# Editing a nanobody against an FMN-binding domain protein

The surface this nanobody covered was a helical stretch, the loop following it and a bit of nearby strand, on an FMN-binding domain protein from Fusobacteriaceae. The patch mixed hydrophobic side chains with several acidic ones.

Target sequence: MRKIDKIRRLGVVLFICSGIFTGFYEMATVLPEFKGKGQGFSGEVSVKVSMSGDEIKNIMVTSHGDTPEIAQMAIDNIIPEIIITQSIEVDDIGGATYTSRGIKEAVGNAIEKSKLL

Starting nanobody: QVQLQESGGGLVQAGGSLRLSCKASGIILSSYTVTWYRQAPGKERELVALINKHGRSGTVDSVKGRFTISRDNVQNTVYLEMNNLKPEDTAVYYCNALLLSVYQQYWGQGTQVTVSS

Structure prediction before any mutation:
């Protein structure tokens, strides 16, 4: 344990001294991702949620059964609001109600999985 | 006739504070998702902070801990409290009110914030 902590501390120091490369390496650290599923209009909505501790960092909709335009309208409006507010307590998008609910259910499902690990 | 009027911008030294206001007439802001955006010269408009009708709010990471969004329902006004201002915060700040259920939105004309070093 002390040797591992020493290696990690040296790694941090090297990153700081390296400037741009240190910052690049730290920003390239892979965050844990959790998959979630929800029911959309014509089928299942699947997402991947990147987490840093309890904080949602990114949400990607990986599949859906809806028309591309309706799905994209829901994605473009709901995803940023969830991330900024850190909550799935957001309204459905008019004209994309089932897609909106599917995304929120899928994100909630992914967040629940993150807490079980 | 719906109007969003931003105010409270101006010139401030780095490390200083400003409080922006977005006052609405013709709509009740507490029923909307209200978002502050900013646009620096030659850059794309970017989201800064958001408060939804459920009272959930937050900011983007680049201003986290320095900016706070809040709402006064009696005054029909949303505020952006900006502390520890930096030259990179220099931009025109815009208020946006979005009603997701029918995808209807309104924009203010913007207020200039200039942070000198």
């Amino acid at each position: 344990m002390r040797k591992i902590d020493k290696i990690r501390r040296l790694g941090v120091v090297l990153f700081i001294c390296s400037g741009i490369f240190t910052g690049f390496y730290e920003m390239a650290t892979v965050l844990p991702e959790f998959k979630g599923k929800g029911q959309g209009f014509s089928g299942e909505v699947s997402v991947k949620v990147s987490m840093s501790g309890d904080e949602i960092k990114n949400i990607m909709v990986t599949s859906h059964g809806d028309t591309p335009e309706i799905a994209q309208m829901a994605i473009d409006n709901i995803i940023p609001e969830i991330i900024i507010t850190q909550s799935i307590e957001v309204d459905d998008i008019g004209g994309a109600t089932y897609t909106s609910r599917g995304i929120k259910e899928a994100v909630g499902n992914a967040i629940e999985k993150s807490k079980l690990l | 006739q719906v109007q969003l009027q931003e105010s409270g911008g101006g010139l401030v030294q780095a490390g200083g504070s400003l409080r922006l206001s977005c006052k609405a007439s013709g709509i009740i802001l507490s029923s909307y998702t209200v978002t502050w955006y900013r646009q620096a010269p030659g850059k794309e408009r970017e989201l800064v902070a958001l408060i939804n009708k459920h009272g959930r709010s937050g900011t983007v990471d680049s201003v986290k801990g320095r900016f706070t969004i809040s709402r006064d329902n009696v005054q029909n006004t949303v505020y952006l409290e900006m502390n520890n201002l930096k030259p990179e915060d220099t931009a025109v700040y815009y208020c946006n009110a979005l009603l997701l259920s029918v995808y209807q939105q309104y924009w203010g004309q913007g207020t200039q914030v200039t942070v000198s070093s």

All structures and binding effects here were computed from modelled interfaces, and none was measured. Numbering runs sequentially along each chain and follows no antibody scheme. Each candidate was compared with the baseline, the best design up to that point.

At the start, the binder's CDR2 lay across the target's Glu81, Thr85, Glu89 and Asp91, while CDR3 met the loop from Asp91 to Gly94. In the framework, Leu47 rested on target Ile84, and Asp61 and Lys64 formed salt bridges with target Lys57 and Glu55, respectively.

## Candidate 1: T59I/Y103G

The binder's Thr59, in CDR2, grazed target Ile84, and Tyr103, in CDR3, grazed target Asn77. When T59I/Y103G was introduced, predicted binding weakened sharply, and no reliable pose emerged. Glycine removes the whole aromatic side chain and loosens the backbone, which may have hurt CDR3, but either edit could have been responsible.

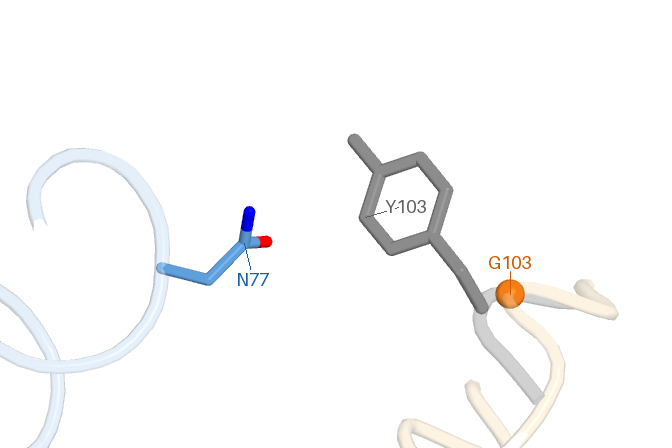
Y103G near Asn77, with the old side chain in gray, the new one in orange and target residues in blue. These views use one predicted model apiece and draw its polar contacts as dashes; the text goes by what most predictions agree on, which may be fewer bonds.

## Candidate 2: G58Q

Gly58, in the binder's CDR2, made only slight contact with target Ile84. Basically, G58Q pushed predicted binding far downward, leaving the complex without a trustworthy arrangement. Glycine can sit close against a helix and adopt backbone angles that other residues resist, so glutamine probably either lacked room or strained CDR2.

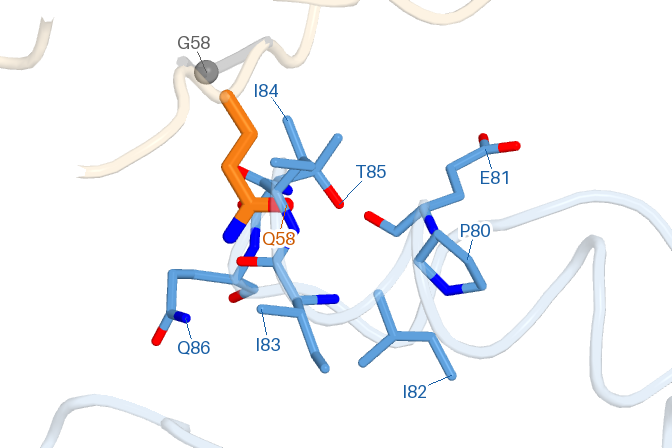
G58Q laid onto the earlier design's pose, beside target residues Pro80 to Gln86.

## Candidate 3: G58H/L98F/L100W

Besides Gly58 near target Ile84, this candidate changed two CDR3 leucines. Leu98 brushed target Asn77, while Leu100 packed against Asp91 and Ile93 and shared a backbone hydrogen bond with Gly94. The prediction for G58H/L98F/L100W was a much worse binder, with no dependable pose. Three new rings may have crowded the interface, though losing Gly58 could have been enough.

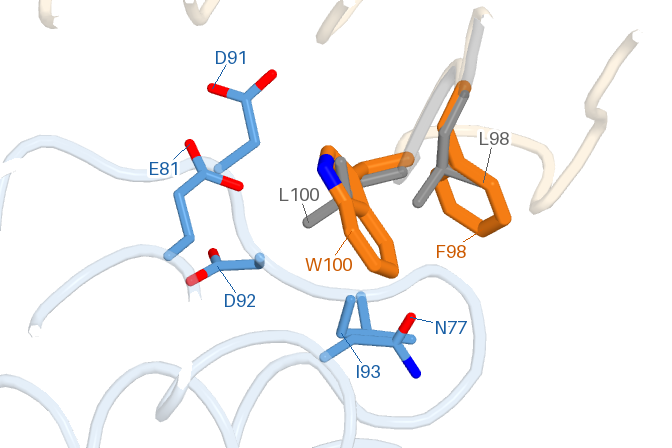
L100W and L98F laid onto the earlier design's pose, near target Asn77, Glu81, Asp91 and Ile93.

## Candidate 4: T33W/S101Y

The binder's Thr33, in CDR1, lightly touched target Glu81, and Ser101, in CDR3, made a backbone hydrogen bond with target Gly94. T33W/S101Y left the nanobody a far weaker binder in the prediction, and its placement became uncertain. Both edits put large aromatics where small residues had been, so crowding at one or both sites was plausible.

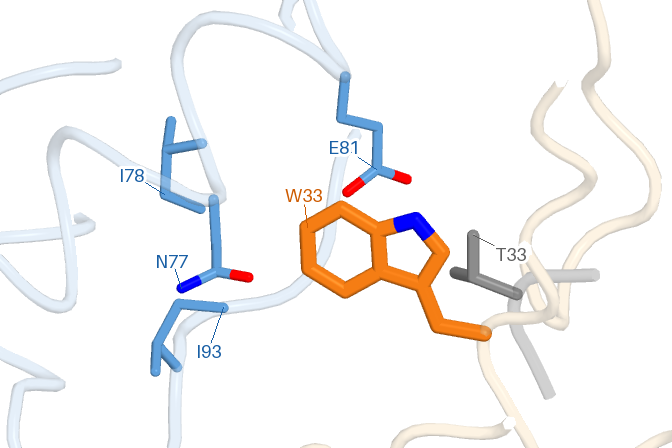
T33W among target Asn77, Ile78, Glu81 and Ile93.

## Candidate 5: T33H

Here the binder's Thr33, at the edge of target Glu81, changed alone. T33H was flagged as making essentially no difference to predicted affinity, and the baseline stayed.

His33 hydrogen-bonded to Glu81, and the binder's Leu50, His54 and Tyr103 gained packing against target Ile84, Asp91 and Met73, respectively. However, binder Asn52 lost its bond to the Glu89 backbone, and Lys53 and Leu100 stopped packing against Asp91. The gains and losses apparently cancelled.

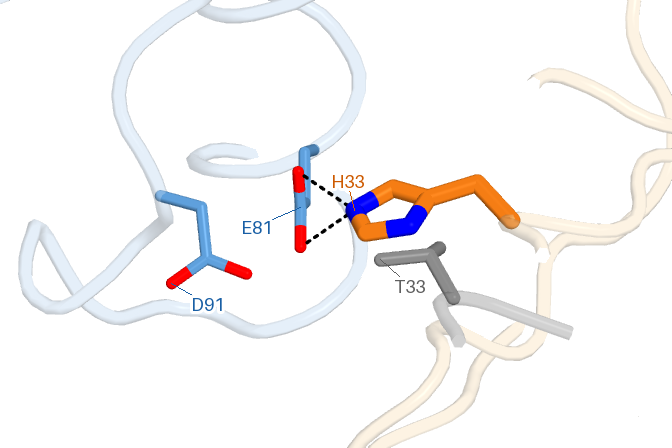
T33H with target Glu81 and Asp91.

## Candidate 6: N52Q/G58I/T59L

In CDR2, Asn52 hydrogen-bonded to target Glu81 and the Glu89 backbone, while Gly58 and Thr59 skimmed target Ile84. For N52Q/G58I/T59L, the model expected binding to fall steeply and could not settle on a pose. Glutamine's extra carbon may have displaced the hydrogen-bonding amide, but the loss of Gly58 again offered a sufficient explanation.

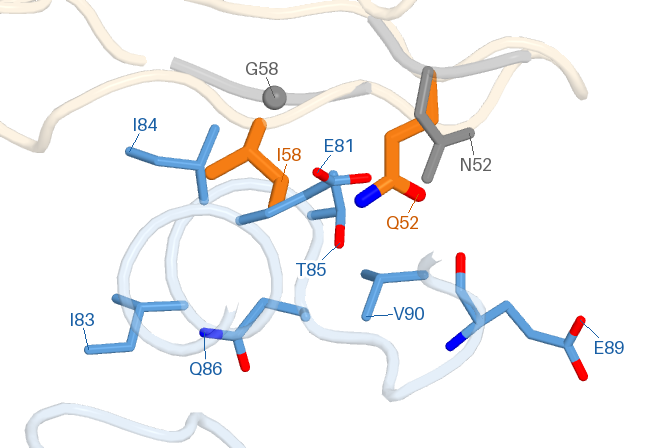
N52Q and G58I laid onto the earlier design's pose, near target Glu81, Ile84, Thr85 and Glu89.

## Candidate 7: S57H/L100P/Y103L

The binder's Ser57, in CDR2, brushed target Ile84 and Thr85. Leu100 lay against target Asp91 and Ile93, bonded to the Gly94 backbone, and Tyr103 just reached Asn77. When S57H/L100P/Y103L was introduced, predicted binding improved, and this became the baseline.

His57 touched the target as lightly as serine had. Pro100 kept the Asp91 packing and the Gly94 bond, and Leu103 took over the contact with Ile93, while binder Ser101 lost its bond to Gly94. Proline may have stiffened CDR3 in a useful shape, but no single edit could be credited.

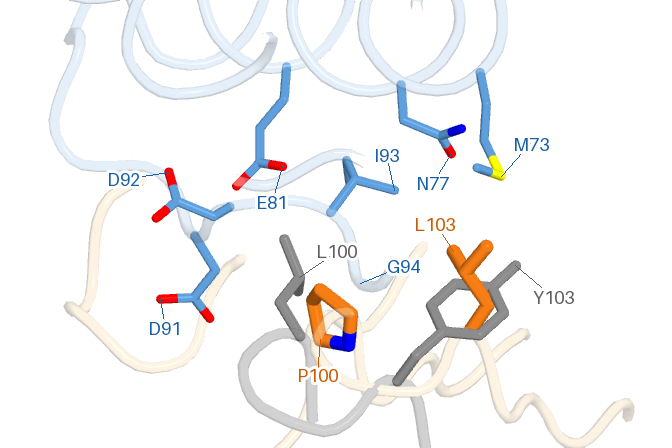
L100P and Y103L near target Met73, Asn77, Asp91, Ile93 and Gly94.

## Candidate 8: P100K

The binder's new Pro100 rested on target Asp91 and held the backbone bond to Gly94. Basically, P100K moved predicted binding nowhere, so proline stayed.

Lys100 kept those contacts and added a salt bridge with Glu81, a hydrogen bond to the Asp91 backbone and packing against Ile93. Binder Asn52 lost its bond to the Glu89 backbone. That loss, with the cost of desolvating and ordering a lysine, may have offset the additions.

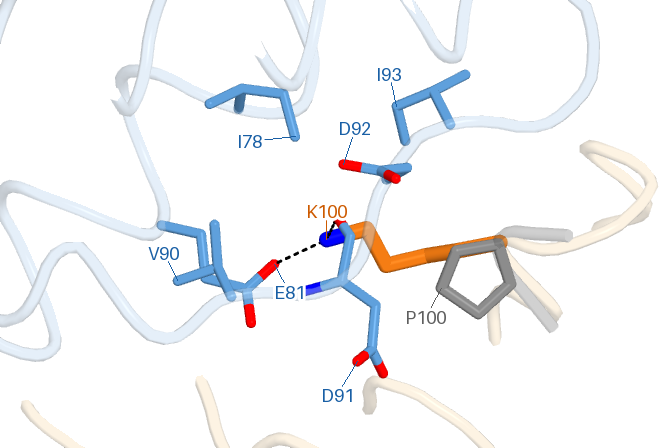
P100K among target Ile78, Glu81, Val90, Asp91 and Ile93.

## Candidate 9: T59N/P100T

The binder's Thr59 sat at the fringe of target Ile84, and Pro100 contacted Asp91 and Gly94. The computed verdict on T59N/P100T was a worse binder, and it was set aside. Asn59 still only grazed Ile84, while Thr100 kept the Gly94 bond but packed against Ile93 instead of Asp91. Threonine offers neither proline's rigidity nor lysine's reach, which might have mattered, although the two edits were not separated.

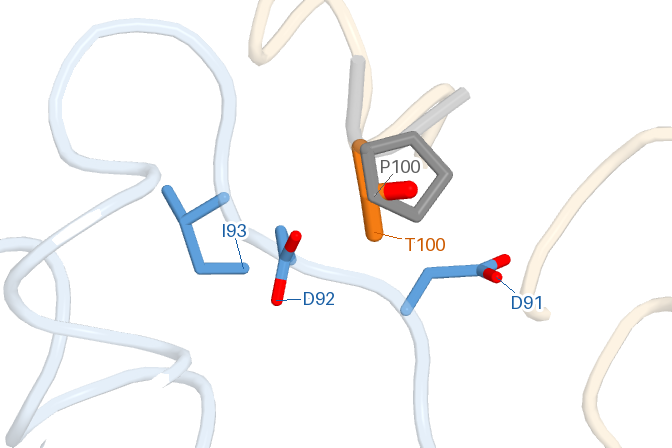
P100T beside target Asp91, Asp92 and Ile93.

## Candidate 10: K53H/G58L

In CDR2, Lys53 packed against target Asp91 and formed a salt bridge with it, and Gly58 lay near Ile84. K53H/G58L left a much weaker predicted binder with no credible pose. Histidine is shorter than lysine and mostly neutral, so it would probably weaken the salt bridge. Leucine also put a side chain at position 58, where glutamine alone had been so costly.

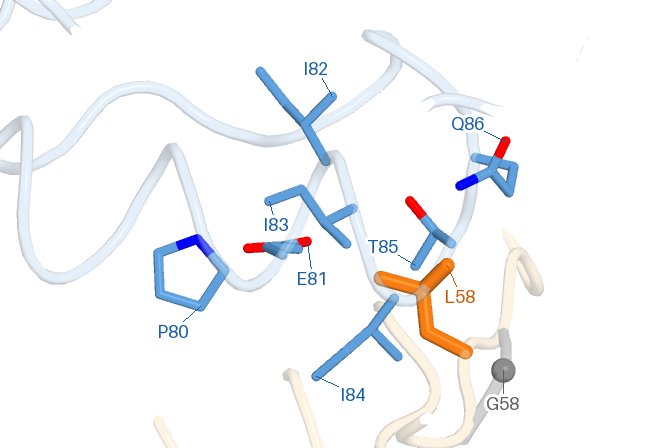
G58L laid onto the earlier design's pose, alongside target residues Pro80 to Gln86.

## Candidate 11: L103Y

The binder's Leu103 packed against target Ile93, and this edit restored the original tyrosine. L103Y was flagged as a predicted affinity gain and became the baseline.

Tyr103 now packed against both Met73 and Ile93 and hydrogen-bonded to Asn77. Elsewhere, binder Leu50 gained packing on Ile84, while Asn52 lost its Glu89 backbone bond and Lys53 its packing on Asp91. A broad ring with a polar tip seemed to suit this mixed patch. The result also hinted that candidate 7 owed its gain to its other edits.

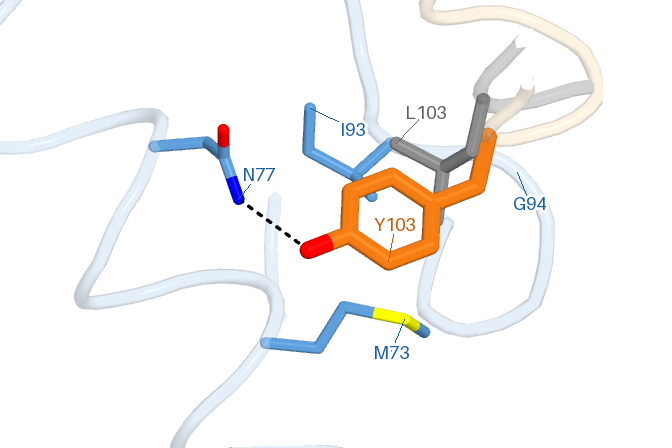
L103Y with target Met73, Asn77, Ile93 and Gly94.

## Candidate 12: T33E/N52D

Two binder residues met target Glu81: Thr33 with a light touch and Asn52 with a hydrogen bond. For T33E/N52D, the model expected binding to drop heavily, and it found no convincing pose. Both edits placed negative charge beside an acidic residue, and aspartate lacks asparagine's donor amide. Repulsion was the likely cause, though each edit's share was unknown.

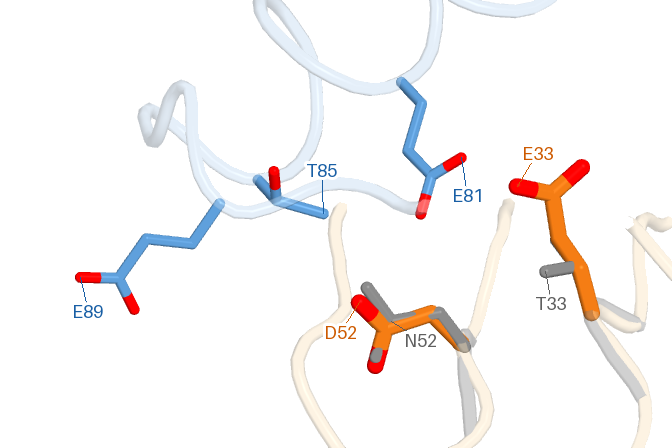
N52D and T33E laid onto the earlier design's pose, near target Glu81, Thr85 and Glu89.

## Candidate 13: L29F

The binder's Leu29, in CDR1, had no consistent contact with the target. When L29F was introduced, predicted binding was essentially unchanged, and leucine was kept. Phe29 made no lasting contact either, so the position probably lay outside the interface.

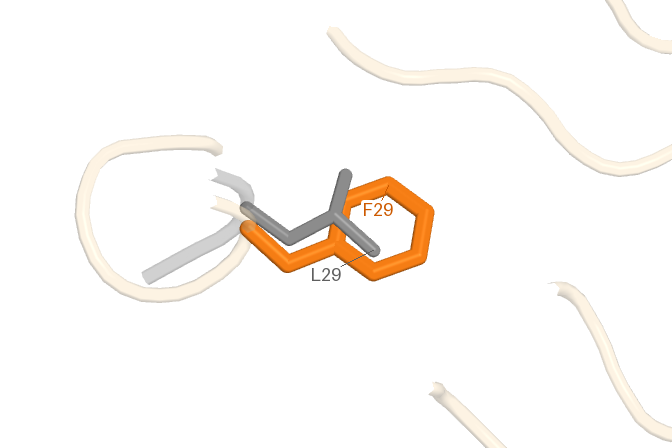
L29F, with no target residue close enough to be drawn.

## Candidate 14: Y103S

The binder's Tyr103 spanned target Met73 and Ile93 and bonded to Asn77. Basically, Y103S pushed predicted binding downward, so tyrosine stayed. Ser103 traded all those contacts for a hydrogen bond to the target's Gly94 backbone. A small polar side chain apparently could not make up for the ring's hydrophobic coverage.

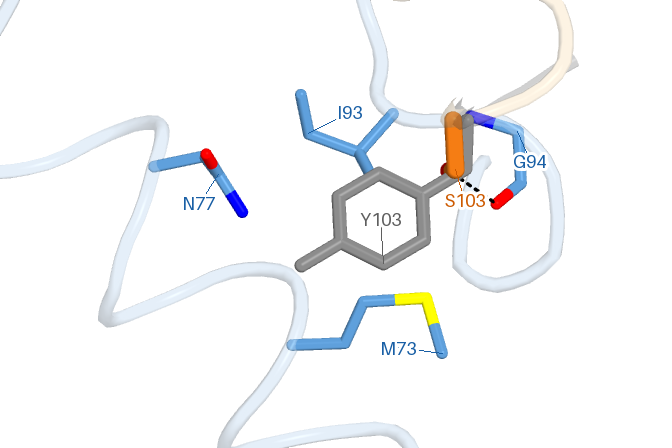
Y103S near target Met73, Asn77, Ile93 and Gly94.

## Candidate 15: N52H/Y103G

The binder's Asn52 hydrogen-bonded to target Glu81, and Tyr103 engaged Met73, Asn77 and Ile93. The forecast for N52H/Y103G was a far worse binder whose pose was unresolved. Removing the tyrosine ring probably cost packing, as it had with serine. A more flexible CDR3 or a poorly fitting His52 could have deepened the loss.

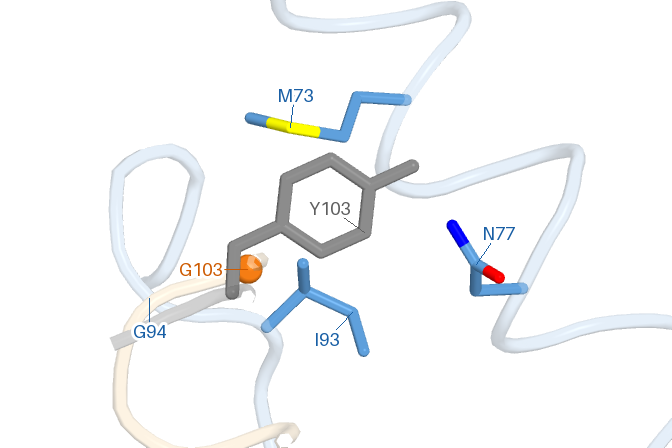
Y103G beside target Met73, Asn77, Ile93 and Gly94.

## Candidate 16: R56M/P100K

In CDR2, Arg56 packed against target Thr85 and Ser87 and formed a salt bridge with Glu89. In CDR3, Pro100 contacted target Asp91 and Gly94. R56M/P100K left the nanobody a stronger predicted binder, and both edits entered the baseline.

Met56 gave up the salt bridge and packed against Thr85 and Val90. Lys100 again bridged to Glu81, bonded to the Asp91 and Gly94 backbones and lay against Asp91 and Ile93. Binder His54 also gained packing on Asp91. Since P100K had been neutral earlier, methionine's hydrophobic fit may have made the difference. However, R56M was never tried alone, and position 103 had changed in between.

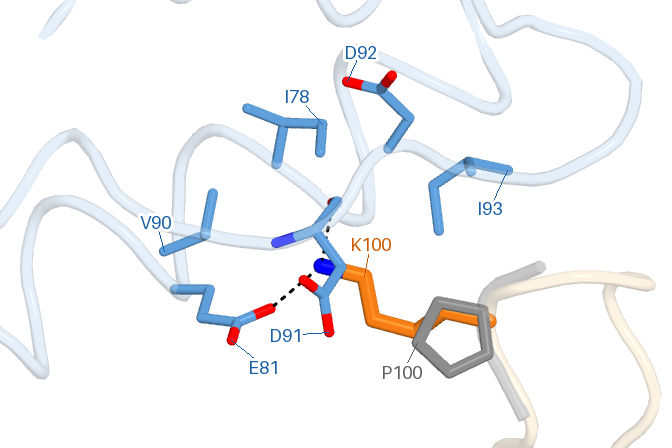
P100K with target Ile78, Glu81, Val90, Asp91 and Ile93.

## Candidate 17: K53R/M56L/Y103S

The binder's Lys53 paired with target Asp91, Met56 lay on Thr85 and Val90, and Tyr103 covered Met73 and Ile93. K53R/M56L/Y103S was flagged as a predicted affinity loss and was not kept.

Arg53 preserved the salt bridge, Leu56 packed against Thr85 and Glu89 without reaching Val90, and Ser103 again bonded only to the Gly94 backbone. Y103S had been detrimental by itself, so it could account for the drop, leaving the other two edits unjudged.

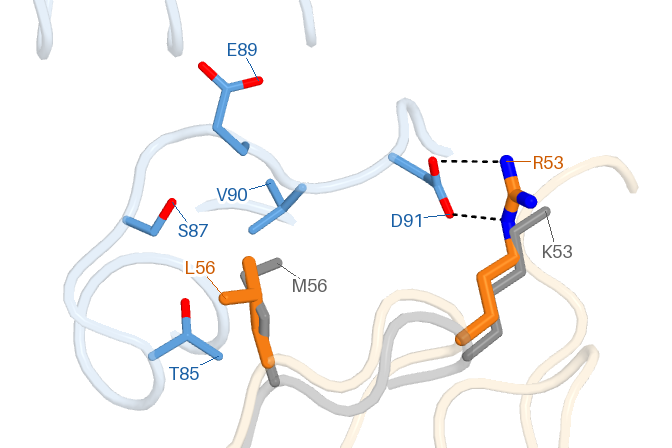
M56L and K53R near target Thr85, Ser87, Glu89, Val90 and Asp91.

## Candidate 18: S101V

The binder's Ser101 now only grazed target Gly94. For S101V, the model expected binding to hold, and serine remained. Val101 made the same slight contact, suggesting that a modest change in size or polarity mattered little here.

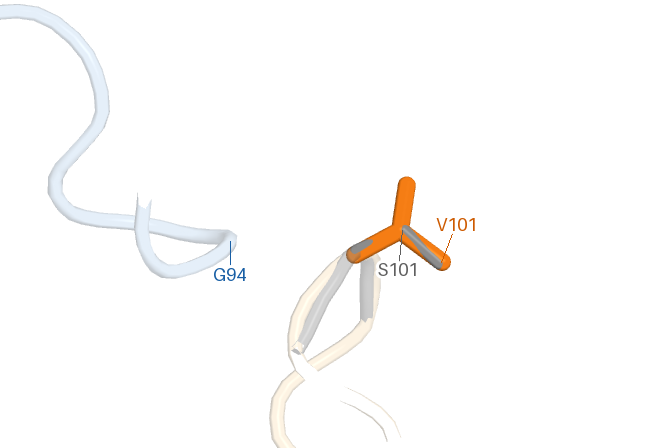
S101V next to target Gly94.

## The best design

Candidate 16 was the best overall, with a confidently modelled interface and far better predicted binding than the start. It carried R56M, S57H and L100K, with position 103 back at tyrosine.

Final nanobody: QVQLQESGGGLVQAGGSLRLSCKASGIILSSYTVTWYRQAPGKERELVALINKHGMHGTVDSVKGRFTISRDNVQNTVYLEMNNLKPEDTAVYYCNALLKSVYQQYWGQGTQVTVSS

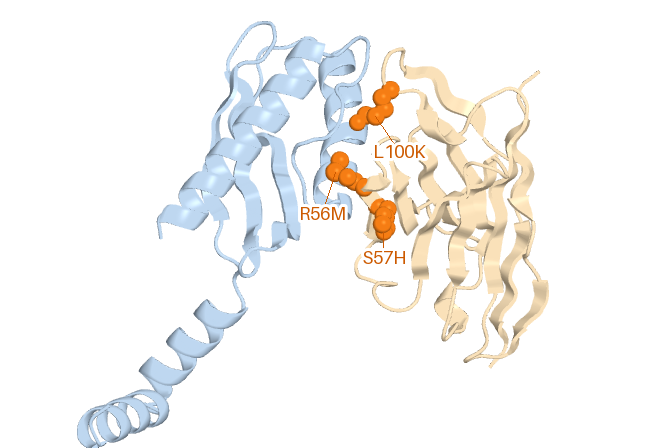
The whole final complex, with the target in pale blue, the binder in pale orange and side chains that differ from the start as orange spheres.

## What this target wants from a binder

The predictions favored hydrogen-bond donors and positive charge facing the target's Glu81 and Asp91. Binder Asn52 and Lys100 served Glu81, while Lys53 and His54 served Asp91. Lys100 also held the backbone bond to Gly94, as leucine, proline and threonine had, but its extra contacts brought no predicted gain on their own.

Around those acids, the models favored hydrophobic cover. The clearest case was binder Tyr103 over target Met73 and Ile93, where it outperformed leucine and serine. Met56 on Thr85 and Val90 was supported only as part of a pair, and His57 as part of a trio. Leu47 and Leu50 on Ile84, like the framework salt bridges, were present in the best design but never tested.

The predictions argued most strongly for keeping binder Gly58, since every candidate with a side chain there fared far worse. They also argued against shrinking Tyr103 and, on evidence from combined edits only, against replacing Asn52, placing acids near target Glu81 or adding bulky aromatics at binder positions 33, 98, 100 and 101.